# Reading a nanobody interface on a YhcH/YjgK/YiaL family protein

## The starting design

The starting design was a 124-residue nanobody directed at a YhcH/YjgK/YiaL family protein from Bacteroidota. All structures and effects on binding here were computed, not measured.

Target sequence: MVTQNPTKNYDSTEWESHKKYIDLQYVISGEEKIAVHPITKLKITKPYDASKDIVNYSGEGNIYTNVPETFFLFFPSDGHRPNITTGGNKADKKIIIKIRYAN

Starting nanobody: QVQLQESGGGLVQAGGSLRLSCAASGRTFSINAMGWFRQAPGKEREFVATVILIVGLPVYADFVKGRFTLSRDNAKNMVYLQMNSLKPEDTAVYYCGAWPGSLIDYGPDGVDYWGQGTQVTVSS

A model of the two together, with the target as the first chain:
């Protein structure tokens, strides 16, 4: 899936993880910040929704910048909080691919 | 809209090697992954390997990891399956498949485009 959305202030984003799929995020243009932390160190705020393959969390983690020609892989144990602004409300363009996790 | 053509199959002795190729043509910008399935007589078609084209990330079925290597050449719209240390159990028709969606599952249902298959026969 290709997305092109405005990045948001940190407080307007959410921590998430997926159980069924590995989440690959590749930036085509622009940039965004992503927070990352093991899900065992985050607090669940919304339990698993099987229809969306998502759990939501609260907590803090390390923040990285995702730039063009780089990608992140998020396994089910990786909590991530994407789409955080590097400044202003500028959009980034990225490809998101879900790859079935084999347990 | 996407056509796939396999090549490189044949007869080889156990312990030997073959390299399969798959050429994609048509609307190749619409596919996210290309890879291989195989089907032995009397069995279901099973996942072998796929590569995520934009980043070159390969994914292998457990039974072939270590013996087979999947690579890509995006400029030529090609993927290659190097098969080493072949066993009689690897005898099958090998099919190239392409995934147009953003969801890469190991079942054949996620594959929209298939080649016609190439026979690999491994003799003892």
């Amino acid at each position: 899936m290709v997305t092109q959305n405005p990045t948001k202030n940190y407080d307007s984003t959410e921590w998430e993880s997926h159980k069924k799929y590995i989440d690959l995020q590749y930036v085509i243009s622009g940039e965004e910040k992503i927070a990352v932390h093991p899900i065992t160190k985050l607090k669940i705020t919304k339990p698993y929704d099987a229809s969306k393959d998502i759990v939501n969390y609260s907590g803090e983690g390390n923040i990285y910048t995702n730039v063009p020609e780089t990608f992140f892989l998020f396994f089910p144990s990786d909590g991530h909080r994407p789409n955080i602004t590097t400044g202003g409300n500028k959009a980034d363009k990225k490809i998101i691919i879900k790859i079935r996790y084999a347990n | 809209q996407v056509q796939l053509q396999e090549s490189g199959g044949g007869l080889v002795q156990a312990g030997g090697s073959l390299r399969l190729s798959c050429a994609a043509s048509g609307r190749t910008f619409s596919i996210n992954a290309m890879g291989w399935f195989r089907q032995a007589p009397g069995k279901e078609r099973e996942f072998v390997a796929t590569v995520i084209l934009i980043v070159g990330l390969p994914v292998y079925a457990d039974f072939v990891k270590g013996r087979f290597t999947l690579s890509r050449d995006n400029a030529k719209n090609m993927v290659y399956l190097q098969m080493n240390s072949l066993k009689p159990e690897d005898t099958a028709v090998y099919y190239c498949g392409a995934w147009p969606g953003s969801l890469i599952d190991y079942g054949p249902d996620g594959v929209d485009y298939w080649g016609q298959g190439t026979q690999v026969t491994v003799s003892s």

Numbering runs sequentially along each chain, without an antibody scheme. Target residues are labelled as such; all others are the nanobody's.

CDR3 lay along a target strand, with Ser102 and Ile104 making backbone hydrogen bonds to target Lys98 and Arg100. CDR2 set Ile52, Ile54, Val55 and Leu57 against a hydrophobic patch of target Tyr26, Phe71, Leu73 and Ile99. From CDR1, Asn32 touched target Ile97.

Each candidate was built from, and compared with, the best design so far, called the incumbent.

## Tyr106 to Pro

Changing Tyr106 to Pro, in CDR3, brought a large loss of predicted affinity. The tyrosine had rested against target Arg100 and hydrogen-bonded to its backbone. Proline can donate no hydrogen bond and restricts the chain, which may explain why no reliable pose emerged. The starting design remained the incumbent.

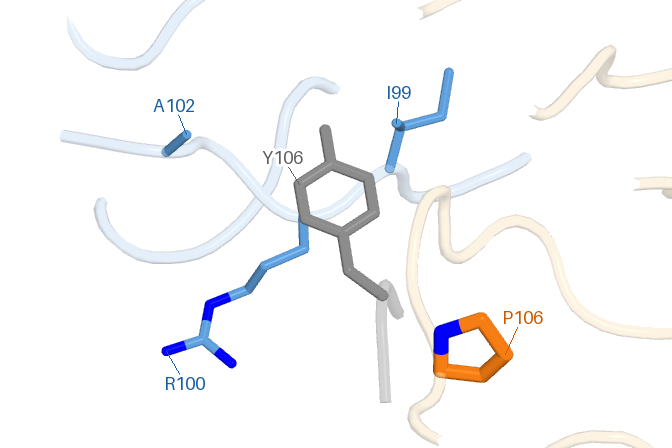
Tyr106 to Pro, laid onto the earlier pose near target Ile99, Arg100 and Ala102, with the old side chain gray, the new one orange and target residues blue. These views use one predicted model apiece and draw its polar contacts as dashes; the text counts only contacts that most of the models share.

## Asn32 to Tyr

With Asn32 to Tyr in CDR1, the nanobody was predicted to bind more tightly. Both residues touched target Ile97, but an aromatic ring plausibly covers that nonpolar side chain better than a small amide does. Ser102 also shifted its packing from target Met1 to target Ile97. This candidate became the incumbent.

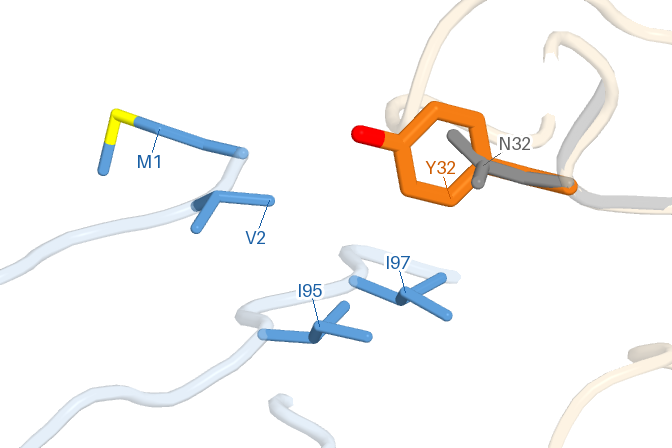
Asn32 to Tyr, with target Met1, Val2, Ile95 and Ile97.

## Leu57 to Ile and Leu103 to Pro

Pairing Leu57 to Ile with Leu103 to Pro was highly unfavorable for modelled binding. Leu57 had met target Leu73, and Leu103 target Tyr21 and Lys98; the candidate could not be placed with confidence and was dropped. Proline might disturb the neighboring backbone pairing, and isoleucine branches differently from leucine, but their effects could not be separated.

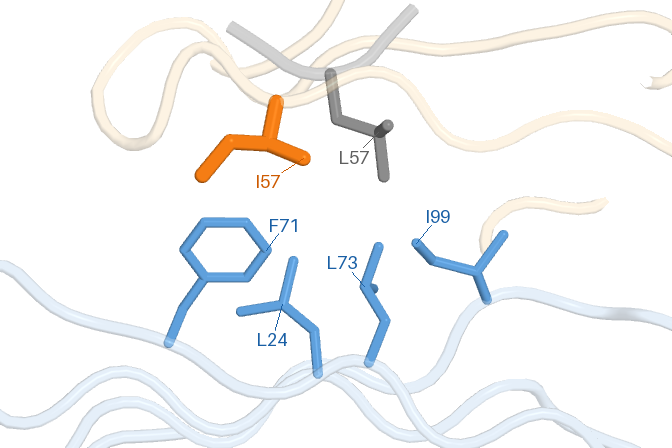
Leu57 to Ile, with target Leu24, Phe71, Leu73 and Ile99.

## Tyr32 to Leu and Ser102 to Gly

Tyr32 to Leu together with Ser102 to Gly weakened predicted affinity. Leu32 only grazed target Met1 and Ile97. Gly102 kept the backbone bond to target Lys98 but lost serine's hydrogen bond to the target Met1 backbone and its contact with target Ile97. New contacts from Ile52 to target Ile97 and Val59 to target Ile99 apparently did not compensate, and the incumbent stood.

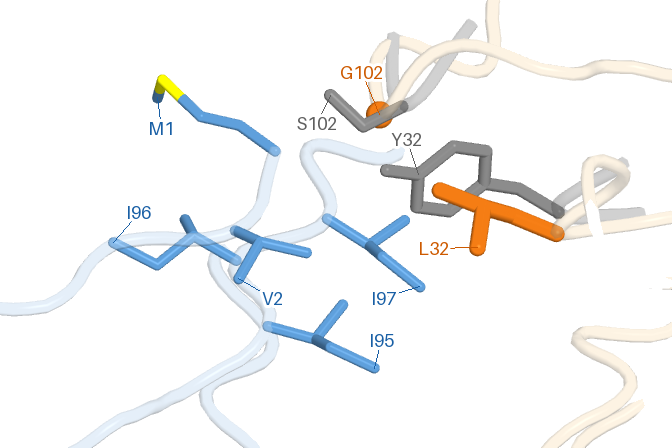
Tyr32 to Leu and Ser102 to Gly, with target Met1, Val2, Ile95, Ile96 and Ile97.

## Ile54 to Ser and Val55 to Leu

In CDR2, Ile54 to Ser with Val55 to Leu was expected to impair binding severely. Both original residues had leaned on target Tyr26, and Val55 also on target Phe71. No dependable pose remained, and the pair was discarded. Serine removes nonpolar surface and leucine adds bulk, so either could have spoiled the fit against these rings.

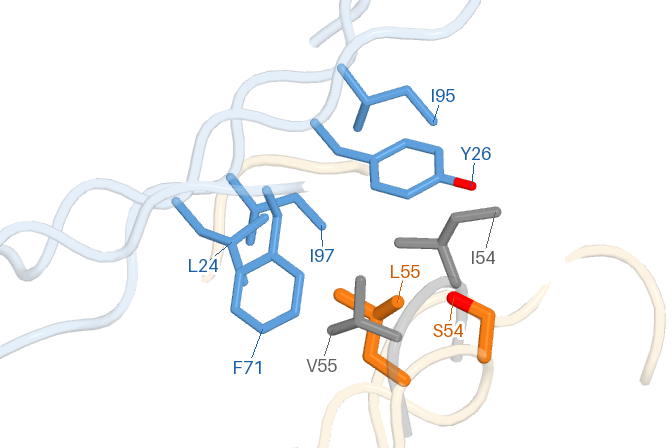
Ile54 to Ser and Val55 to Leu, with target Leu24, Tyr26, Phe71, Ile95 and Ile97.

## Leu57 to Asp

Leu57 to Asp appeared to compromise predicted binding badly. The leucine had made a hydrophobic contact with target Leu73, whereas the candidate found no convincing position. Burying a carboxylate against nonpolar surface costs its bonds to water, a likely reason for the loss. Leu57 stayed.

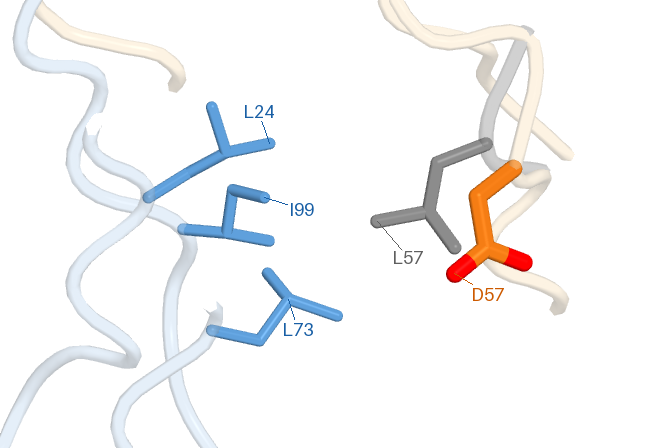
Leu57 to Asp, laid onto the earlier pose near target Leu24, Leu73 and Ile99.

## Leu103 to Ala and Tyr106 to Ser

The candidate combining Leu103 to Ala with Tyr106 to Ser lost predicted affinity. Ala103 no longer reached target Tyr21 and only brushed target Lys98, while Asp105 lost its packing against target Tyr21. Ser106 made backbone contact with target Arg100 through a hydrogen bond, touched target Tyr101 and bonded to the target Ala102 backbone, but lacked tyrosine's packing against the arginine. The new polar contacts seemingly could not offset the lost bulk, and neither substitution was kept.

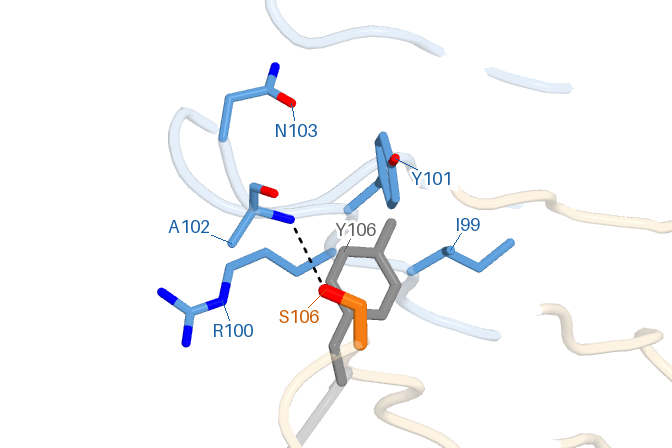
Tyr106 to Ser, with target Ile99, Arg100, Tyr101, Ala102 and Asn103.

## Ile52 to Leu

Ile52 to Leu gave a looser predicted binder than the incumbent. Leucine kept the contact with target Ile99 and added one with target Ile97, so the contacts alone did not explain the result. Isoleucine's branch close to the backbone may have suited the space better, and it was retained.

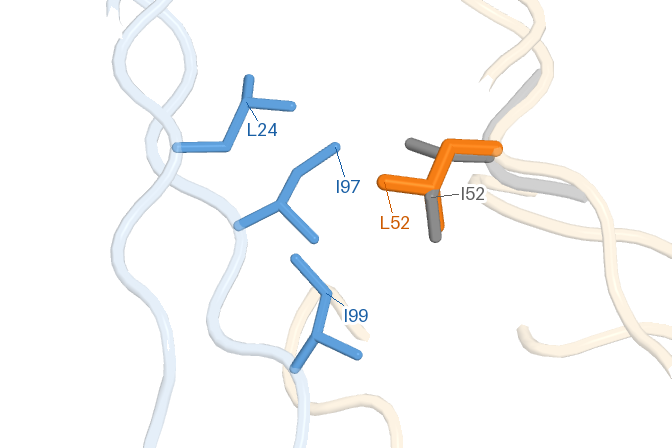
Ile52 to Leu, with target Leu24, Ile97 and Ile99.

## Asp105 to Pro

The computed effect of Asp105 to Pro was strongly unfavorable. The aspartate had nestled against target Tyr21 and Arg100, hydrogen-bonding to the first and forming a salt bridge with the second. Proline offers neither polar interaction and could distort CDR3. The candidate had no trustworthy pose and was set aside.

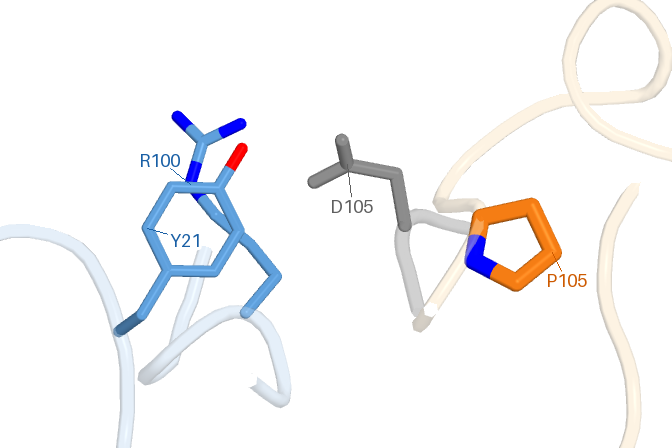
Asp105 to Pro, laid onto the earlier pose near target Tyr21 and Arg100.

## Tyr32 to Ser and Ile52 to Val

Tyr32 to Ser alongside Ile52 to Val lowered modelled affinity. Ser32 scarcely reached target Ile97, though Val52 still met target Ile99. Ser102 moved from target Ile97 to target Met1, and Ile104 gained contact with target Ile97. Both substitutions shrank side chains facing nonpolar surface, so either could have contributed. The incumbent was unchanged.

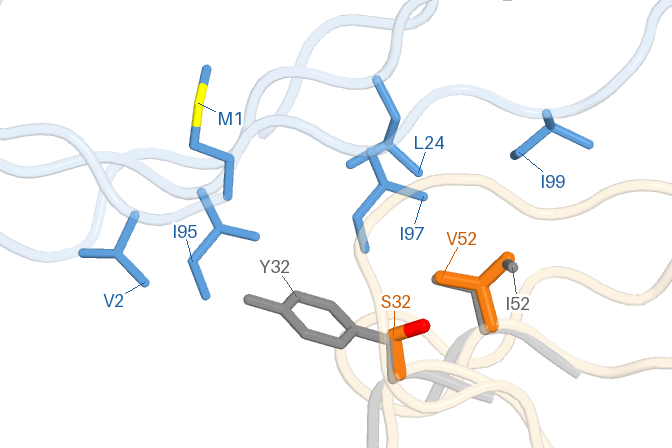
Tyr32 to Ser and Ile52 to Val, with target Met1, Val2, Leu24, Ile95, Ile97 and Ile99.

## Tyr32 to Phe and Leu103 to Val

Tyr32 to Phe with Leu103 to Val made little difference to predicted binding. Phe32 held target Ile97 and also reached target Ile95, while Val103 preserved leucine's contacts with target Tyr21 and Lys98. This suggested that the ring mattered more than the hydroxyl at position 32, although opposing effects could have cancelled. The incumbent kept its place.

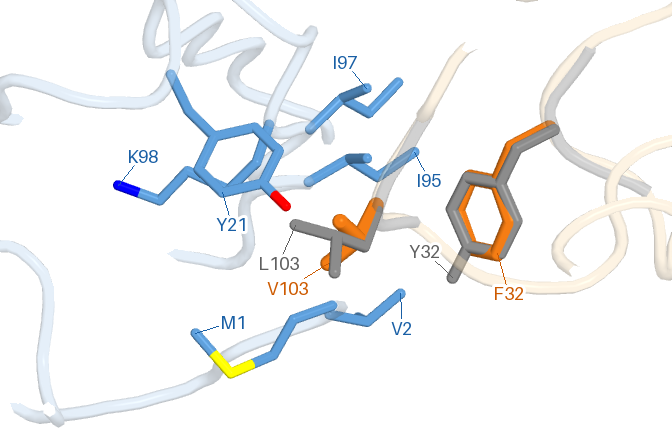
Tyr32 to Phe and Leu103 to Val, with target Met1, Val2, Tyr21, Ile95, Ile97 and Lys98.

## Pro100 to Thr and Gly107 to Glu

Two CDR3 substitutions, Pro100 to Thr and Gly107 to Glu, appeared to boost predicted binding. Where glycine had made no lasting contact, Glu107 formed a salt bridge with target Arg100. Ile104 gained target Ile97, and Ser102 moved from that residue to target Met1.

The salt bridge is an appealing explanation, but it was never isolated. Although neither residue at position 100 steadily touched the target, removing proline could have altered the loop. Both substitutions entered the new incumbent.

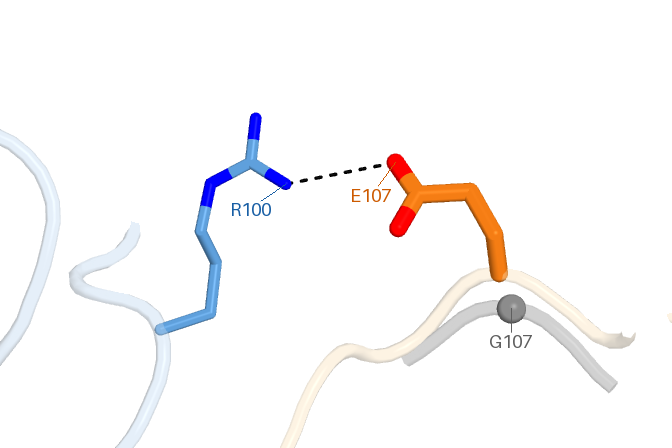
Gly107 to Glu, with target Arg100.

## Ile52 to Met

Ile52 to Met caused a steep fall in predicted affinity. Isoleucine had sat against target Ile99, but the methionine candidate had no well-defined pose. Methionine is also hydrophobic, so, as with leucine, shape seemed the likelier problem. Ile52 remained.

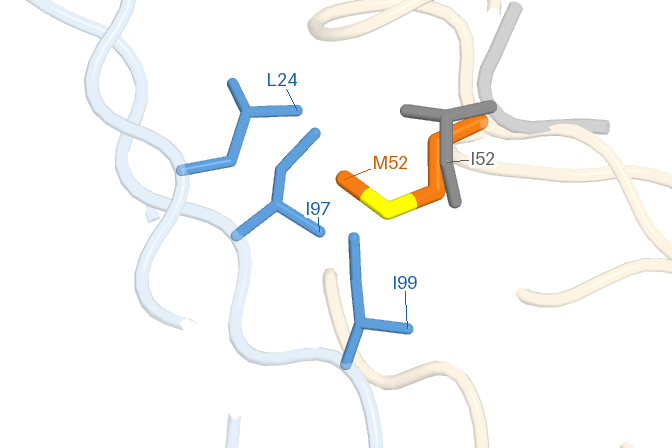
Ile52 to Met, laid onto the earlier pose near target Leu24, Ile97 and Ile99.

## Leu103 to Tyr

Leu103 to Tyr produced a tighter modelled binder. Its partners were still target Tyr21 and Lys98, so no new contact accounted for the gain. A broad ring may fit better against the target's tyrosine and the lysine's nonpolar stem. The candidate took over as incumbent.

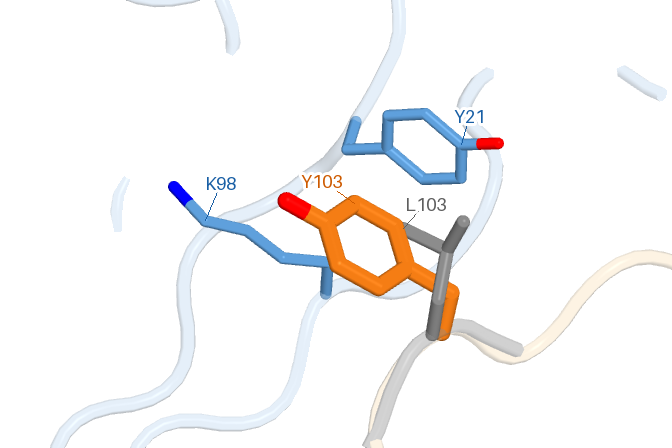
Leu103 to Tyr, with target Tyr21 and Lys98.

## Ile52 to Asp

Ile52 to Asp was very unfavorable for predicted binding. It replaced the hydrophobic partner of target Ile99 with a charged group, and no credible pose resulted. Aspartate presumably matched neither the shape nor the polarity of this spot, and it was not adopted.

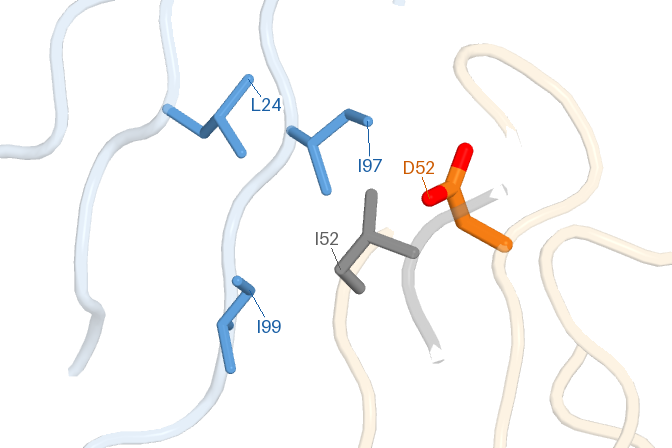
Ile52 to Asp, with target Leu24, Ile97 and Ile99.

## Asp105 to His

Asp105 to His reduced computed affinity. Histidine preserved both the hydrogen bond and the packing with target Tyr21, but the salt bridge to target Arg100 disappeared. That pointed to negative charge as an important part of aspartate's contribution, and Asp105 stayed.

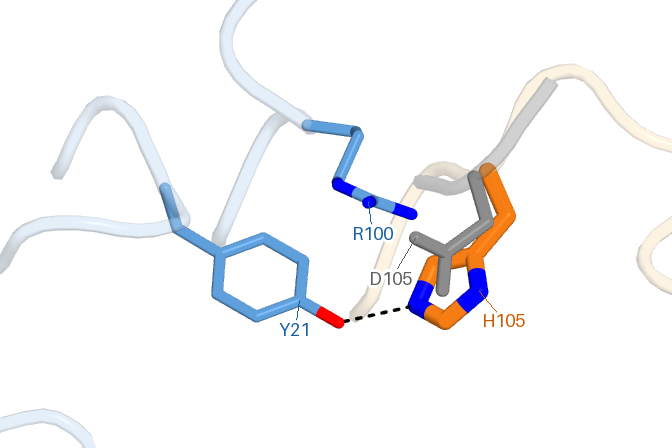
Asp105 to His, with target Tyr21 and Arg100.

## The final design

The best design carried Asn32 to Tyr, Pro100 to Thr, Leu103 to Tyr and Gly107 to Glu. It was predicted to bind far better than the start, with a confidently modelled interface. In this complex, Tyr32 also reached target Ile95 and hydrogen-bonded to the target Met1 backbone.

Final nanobody: QVQLQESGGGLVQAGGSLRLSCAASGRTFSIYAMGWFRQAPGKEREFVATVILIVGLPVYADFVKGRFTLSRDNAKNMVYLQMNSLKPEDTAVYYCGAWTGSYIDYEPDGVDYWGQGTQVTVSS

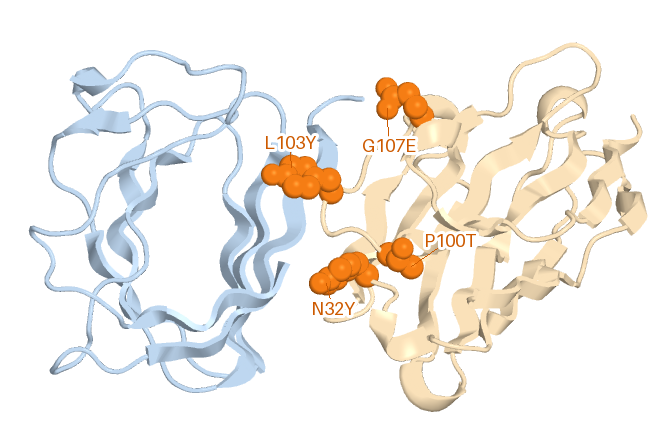
The whole final complex, with the target pale blue, the nanobody pale orange and side chains that differ from the start as orange spheres.

## What this target wants from a binder

The predictions favor a CDR3 that pairs its backbone with target Lys98 and Arg100 through Ser102 and Ile104. Around that pairing, they favor tyrosine at 103 against target Tyr21 and Lys98, and Asp105 and Tyr106 at target Arg100. Glu107 offers that arginine a further acidic partner, though its benefit was seen only together with Thr100.

On the hydrophobic face, they favor an aromatic ring at 32 over target Ile97, isoleucine specifically at 52 against target Ile99, and leucine at 57 against target Leu73. Ile54 and Val55, tested only as a pair, are best left beside target Tyr26 and Phe71.

They argue against negative charge at 52 or 57, reshaping 52 even conservatively, losing the acid at 105, and proline at 105 or 106. With less certainty, since these came in pairs, they also disfavor proline at 103 and smaller, nonaromatic side chains at 32 or 106.